Side-chain changes in a minibinder against YceD

The target was the 23S rRNA accumulation protein YceD from a Gammaproteobacteria bacterium.

Target sequence: MFKQNLDFKDYLDLSKRDYSFQIINYAHEYPRLSDVVMSIDSATNRIVSDIKLLKGSSMNPKIIVNSSMTLTLECQRCLSSVEWINELNIDCEVINENDTSITNETHVNRITIDQEGISIEKIIEDEILSVIPMSIMHKSIELCENNDTLSLFLSINEEKEVLESKKRPFSELSEILKKG

Starting binder sequence: QPIKSKKKLIEKIIELIEQFPQFLEIYIKLLKNAKNPEDYKELLKRFKKKLRFFKRKLKVYIEKLKRQ

A model of the two together, with the target as the first chain:
Amino acid sequence: MFKQNLDFKDYLDLSKRDYSFQIINYAHEYPRLSDVVMSIDSATNRIVSDIKLLKGSSMNPKIIVNSSMTLTLECQRCLSSVEWINELNIDCEVINENDTSITNETHVNRITIDQEGISIEKIIEDEILSVIPMSIMHKSIELCENNDTLSLFLSINEEKEVLESKKRPFSELSEILKKG
Amino acid sequence: QPIKSKKKLIEKIIELIEQFPQFLEIYIKLLKNAKNPEDYKELLKRFKKKLRFFKRKLKVYIEKLKRQ
């Protein structure tokens, strides 16, 4: 059920039963997350999701998810692993693509599904991908693992600072060259 | 309002695109300083993963815009 594509009727049937369950798994079990996280050992990158399907407005299905995760990501400063802890919440109505009677007047989050359906896994995975930061660093440089990568990162930032400082002194030279 | 939700998604897409040059610069520097073929291979592997992640996030935001 969690990985299976469910169509609108499936979501509707589950919502009528107020169906709920918990999934405890790892990022590598999600198709699009396994290469986003750093794999240190088999016990890391744990995701706990509490899932509820119930009736929403106008009797459409509603999916509510609360997920907690601890993921190992790449520090942008030192390229070594850094732990990222996060919680996310999903509260969406499931809408049939063929339903032409639905207006956009409500301010409810919606997931429109076609005849192929969507798995609960994909709904959760999409949200996890949305909240994982593209760039993360250890909270302080002292926590970074000292390595060649960190030294290189620091020299890049120093090079930028020197260039900005030199631009200010060189502004007079630029004016001289314009006259010439 | 549905327009405000759409604006927030567009803002997230812009933020994502703005982050792209930052990690490009880091990887370009690392590749120029790589000393052996094995370091090259590892850096390219990490870069490819970063690109794939960027594309996945962008696709998620685009699909959310379509579902508005």

All structures here were computed, and every binding outcome is a prediction drawn from those models, with nothing measured.

The first variant, F53Q+F54W, was predicted to bind about as well as the starting design and was not kept. The binder's Phe53 had nestled among the target's Val36, Leu129, Ile132 and Met134, whereas glutamine held only Val36. Tryptophan at 54 stayed against Met134. The larger ring, or new backbone hydrogen bonds between binder Arg67 and target Thr112, may have offset the loss.

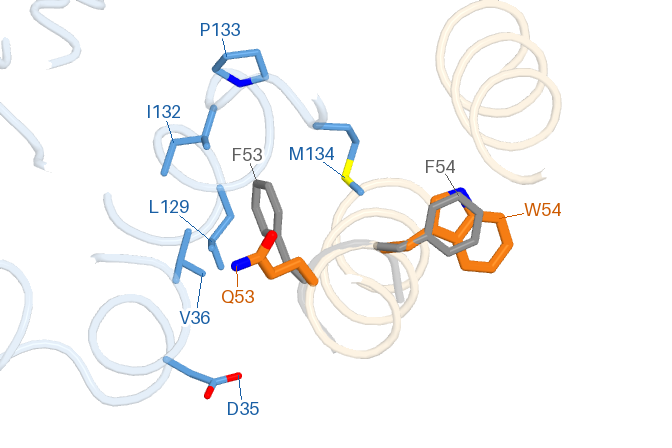
F53Q+F54W, with old side chains in gray, new ones in orange, and target residues including Val36, Leu129, Ile132 and Met134 in blue. Each close-up shows one of several predicted models, with close polar atoms joined by dashes; the description keeps to bonds found in a majority of the models.

F23Y+Q68E left predicted binding essentially unchanged and was set aside. Tyrosine at 23 preserved the contact with target Met134, reached Gln76 and hydrogen-bonded to Glu74, but these additions brought no evident net benefit. Binder position 68 had no steady partner before or after.

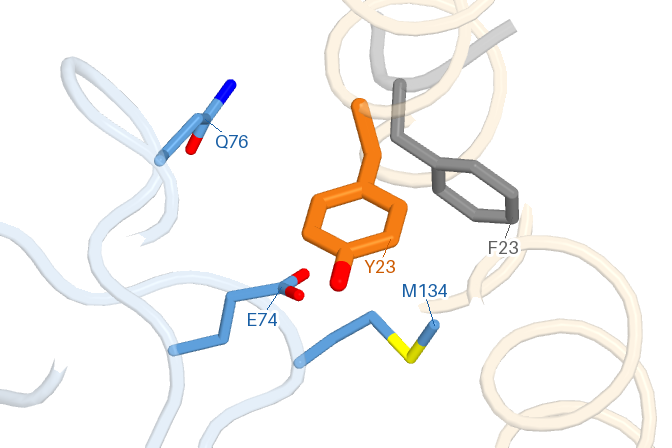
F23Y beside target Glu74, Gln76 and Met134.

F54K was predicted to impair binding. Lysine still lay against target Met134, but the binder's Phe23 lost contact with that methionine and its Lys50 lost a hydrogen bond to the methionine's backbone. An aromatic ring probably supported this greasy cluster better than a flexible, charged chain.

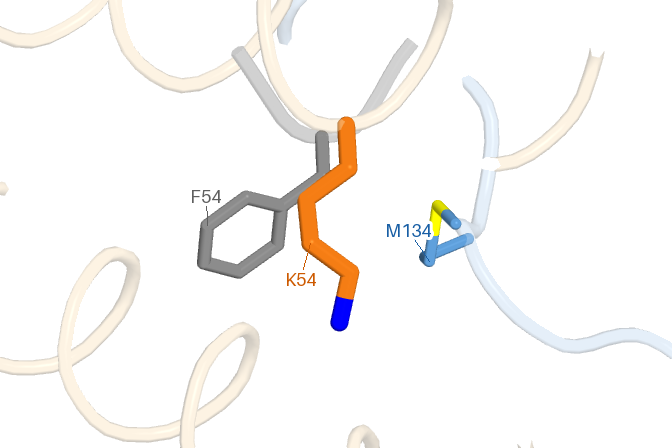
F54K next to target Met134.

With K29L+N33R, predicted binding hardly moved, so the starting design stayed. Leucine at 29 gave up the salt bridge to target Glu159, kept Ile156 and added Leu152, a plausibly even trade of charge pairing for nonpolar contact. Arginine at 33 leaned on Leu152 just as asparagine had.

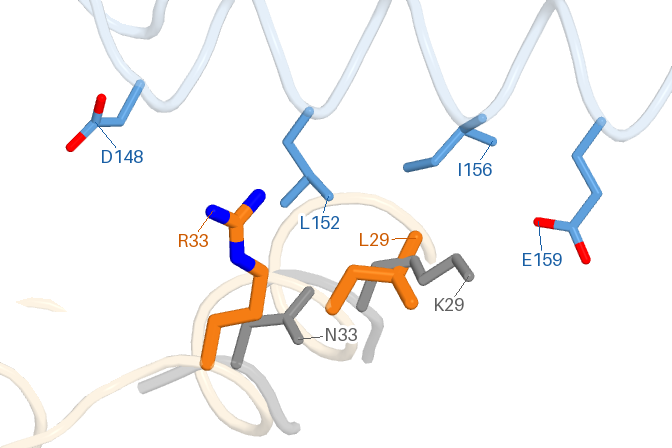
K29L+N33R with target Asp148, Leu152, Ile156 and Glu159.

F53I+K57R was predicted to impair binding severely. Isoleucine at 53 retained target Val36 and Met134 but lost Leu129 and Ile132. The binder's Lys57 had donated hydrogen bonds to the backbone of target Leu129, Ser130 and Ile132, and arginine dropped the bond to Ser130. A branched side chain might have fitted the hydrophobic patch poorly, or a broad guanidinium the cluster of carbonyls; the pair did not separate these possibilities.

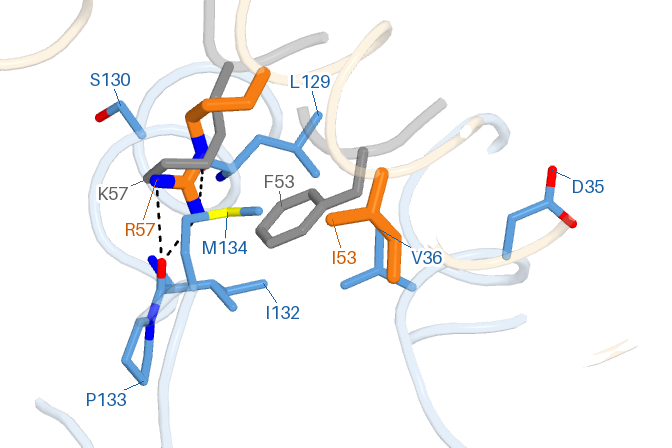
F53I+K57R among target Val36, Leu129, Ser130, Ile132 and Met134.

F53S alone was also predicted to impair binding greatly. Where phenylalanine had spanned the target's hydrophobic patch, serine only grazed Asp35, Val36 and Met134. It was presumably too small to cover that surface, where even glutamine had kept a steady contact with Val36.

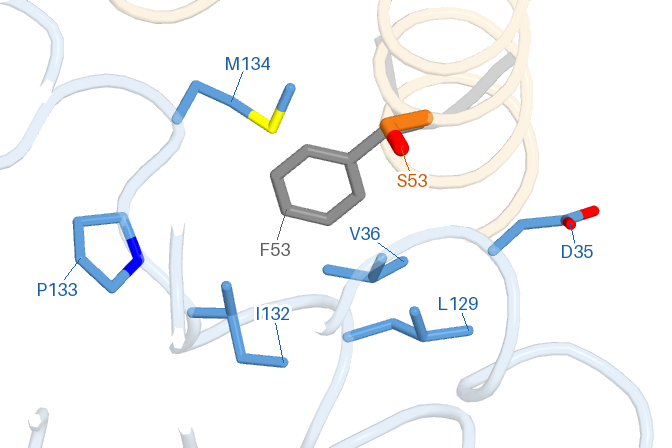
F53S facing target Asp35, Val36, Leu129, Ile132 and Met134.

For F53Y, the prediction was impaired binding, though less drastically than with serine. Tyrosine kept all of phenylalanine's partners and added a hydrogen bond to the backbone of target Ile132, so the contacts did not explain the loss. One possibility was that accommodating a hydroxyl at the tip of a rigid ring cost more than the bond returned.

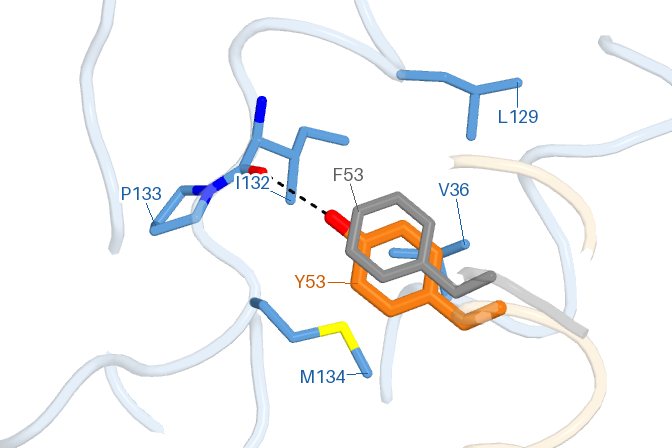
F53Y with target Val36, Leu129, Ile132, Pro133 and Met134.

K29H+R56W made no appreciable difference to predicted binding and was not carried forward. Histidine at 29 exchanged the salt bridge to target Glu159 for contact with Leu152. Tryptophan at 56 rested against target Arg32 and Asp35, giving up arginine's salt bridge to Asp35, hydrogen bond to the Arg32 backbone and contact with Leu129. The ring surfaces may have compensated for the lost polar interactions.

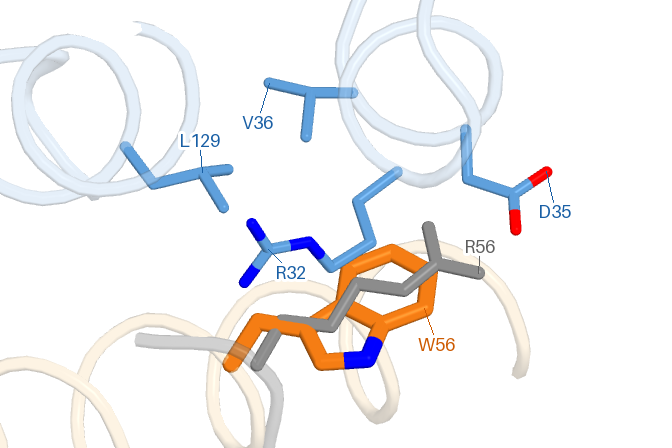
R56W near target Arg32, Asp35, Val36 and Leu129.

Q19V+R52Y was likewise predicted to be neutral, leaving the starting sequence as the best design so far. Valine took over glutamine's contact with target Met134. Tyrosine at 52 lost the salt bridge to target Asp35 and found no steady replacement, which suggested that this bridge was dispensable while binder Arg56 still paired with the same aspartate.

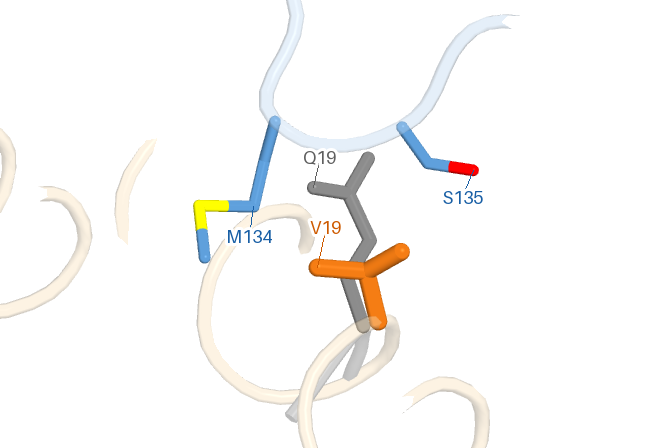
Q19V beside target Met134 and Ser135.

P2S+K57L was predicted to impair binding sharply. The binder's Pro2 had only brushed the target, and serine made no lasting contact. Leucine at 57 touched target Leu129 but could not replace lysine's hydrogen bonds to the backbone of Leu129, Ser130 and Ile132. That loss seemed the likelier cause, although K57L was not tested alone.

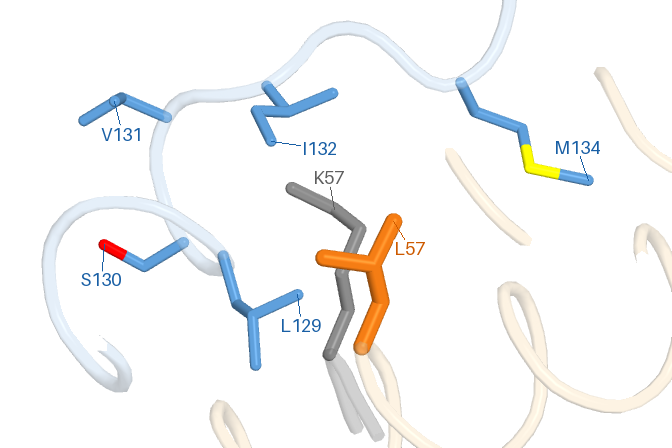
K57L against target Leu129, Ser130, Val131, Ile132 and Met134.

F53L+K57E was predicted to impair binding heavily. The binder could not be placed reliably on the target, so there were no new contacts to inspect. Chemically, a carboxylate would be a poor partner for the backbone oxygens that binder Lys57 had engaged, but this variant alone could not apportion the damage.

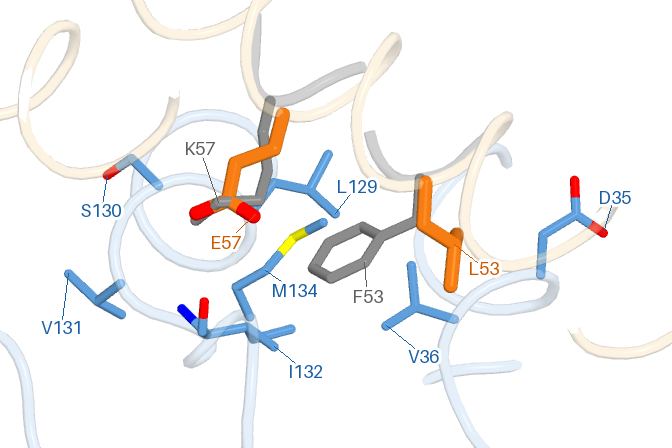
F53L+K57E with target Val36, Leu129, Ser130, Ile132 and Met134.

Q19Y+K64I came out level with the starting design in predicted binding and was dropped. Tyrosine at 19 kept target Met134, added Ser135 and hydrogen-bonded to Gln76. Isoleucine at 64 lost the salt bridge to target Glu127 and only skimmed Asp126 and Ser130. A gain at one site may have cancelled a loss at the other.

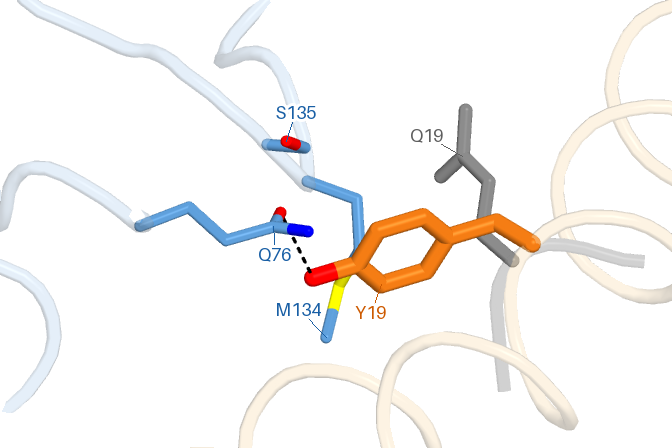
Q19Y alongside target Gln76, Met134 and Ser135.

E18D was predicted to improve binding, and this variant became the best design so far. Neither glutamate nor aspartate at this position in the binder's first helix made steady contact with the target. A salt bridge appeared elsewhere, between binder Lys35 and target Asp148, but it had also appeared in the preceding, neutral variant. The contacts therefore offered no clear explanation.

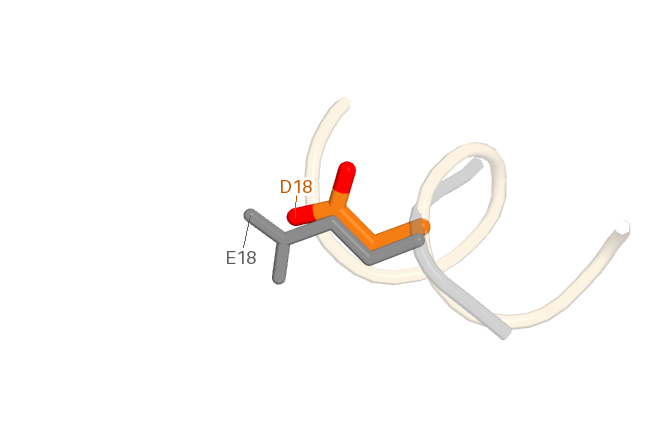
E18D on the binder, with no target residue close enough to be drawn.

I26F+K64Y, added on top of E18D, was predicted to improve binding further, and both changes were kept. In the binder's first helix, Ile26 had touched target Gln76 and Phe153; phenylalanine retained these and extended to Leu79 and Thr149. In the second helix, tyrosine at 64 replaced the salt bridge to target Glu127 with hydrogen bonds to its side chain and backbone, and lay against Asp126. Both rings plausibly covered more target surface, but neither could be credited separately.

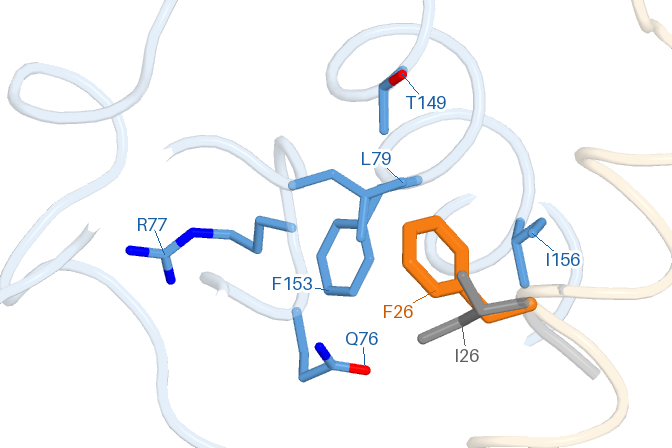
I26F among target Gln76, Leu79, Thr149 and Phe153.

F53L, made alone on this new best design so far, had little effect on predicted binding and was not adopted. Leucine held target Val36, Ile132 and Met134 while losing Leu129 and Pro133, so an aromatic ring was apparently not essential. This pointed to K57E as the main problem in the earlier F53L+K57E pair, with the caveat that the background sequence now differed.

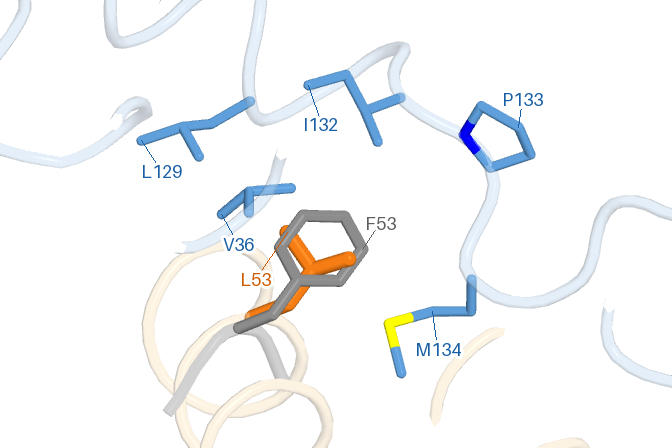
F53L facing target Val36, Leu129, Ile132, Pro133 and Met134.

R67V was predicted neither to improve nor to impair binding and was left out. Near the end of the binder's second helix, arginine had rested against target Ile111, and valine met Arg110 instead. This peripheral position seemed to depend little on charge or length.

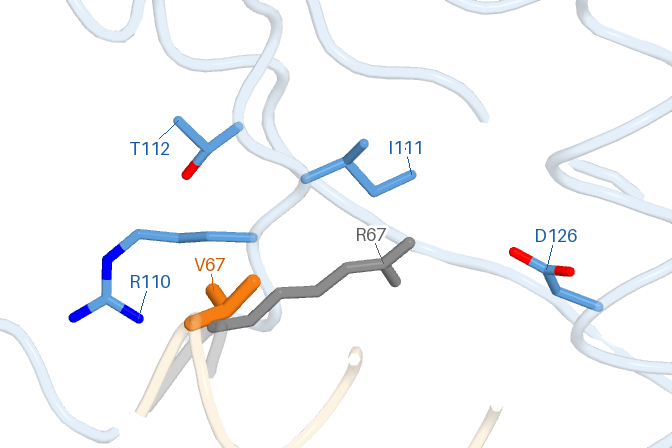
R67V near target Arg110, Ile111, Thr112 and Asp126.

The best design overall carried E18D+I26F+K64Y. It was predicted to bind far better than the starting design, and its interface was modelled with confidence.

Final binder sequence: QPIKSKKKLIEKIIELIDQFPQFLEFYIKLLKNAKNPEDYKELLKRFKKKLRFFKRKLKVYIEYLKRQ

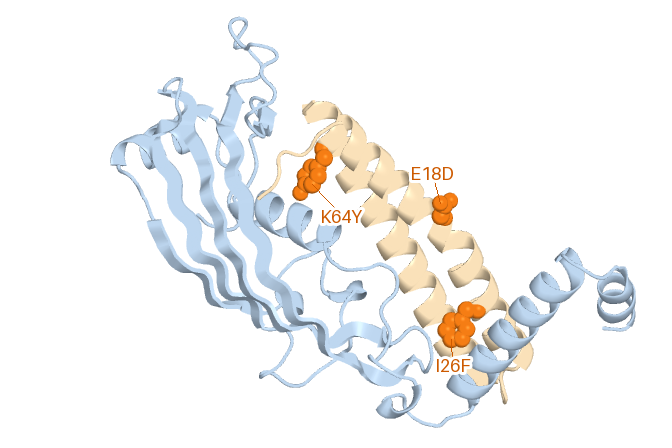
The whole final complex, with the target in pale blue, the binder in pale orange and the side chains that differ from the start as orange spheres.

Taken together, the predictions favored a binder anchored through positions 53, 54 and 57 of its second helix. Position 53 suited phenylalanine or leucine against the target patch of Val36, Ile132 and Met134. Serine and tyrosine were changes to avoid there, isoleucine was suspect, and glutamine was tolerated in its only test, alongside F54W. Binder position 54 favored an aromatic ring over lysine beside target Met134. At binder position 57, the predictions favored keeping lysine to donate hydrogen bonds to the backbone of target Leu129, Ser130 and Ile132. Every variant with arginine, leucine or glutamate there fared much worse, although each carried a second change.

Around that core, the predictions favored the binder's Phe26 and Tyr64 together, the first reaching target Leu79, Thr149 and Phe153, the second offering a ring and a hydroxyl to target Asp126 and Glu127. They also favored aspartate at binder position 18, for reasons that remained unclear. Binder positions 19, 23, 29, 33, 52, 56 and 67 tolerated the replacements tried, even where a salt bridge was lost, so individual charge pairs appeared to matter less than covering the target's hydrophobic patch and satisfying the backbone oxygens beside it.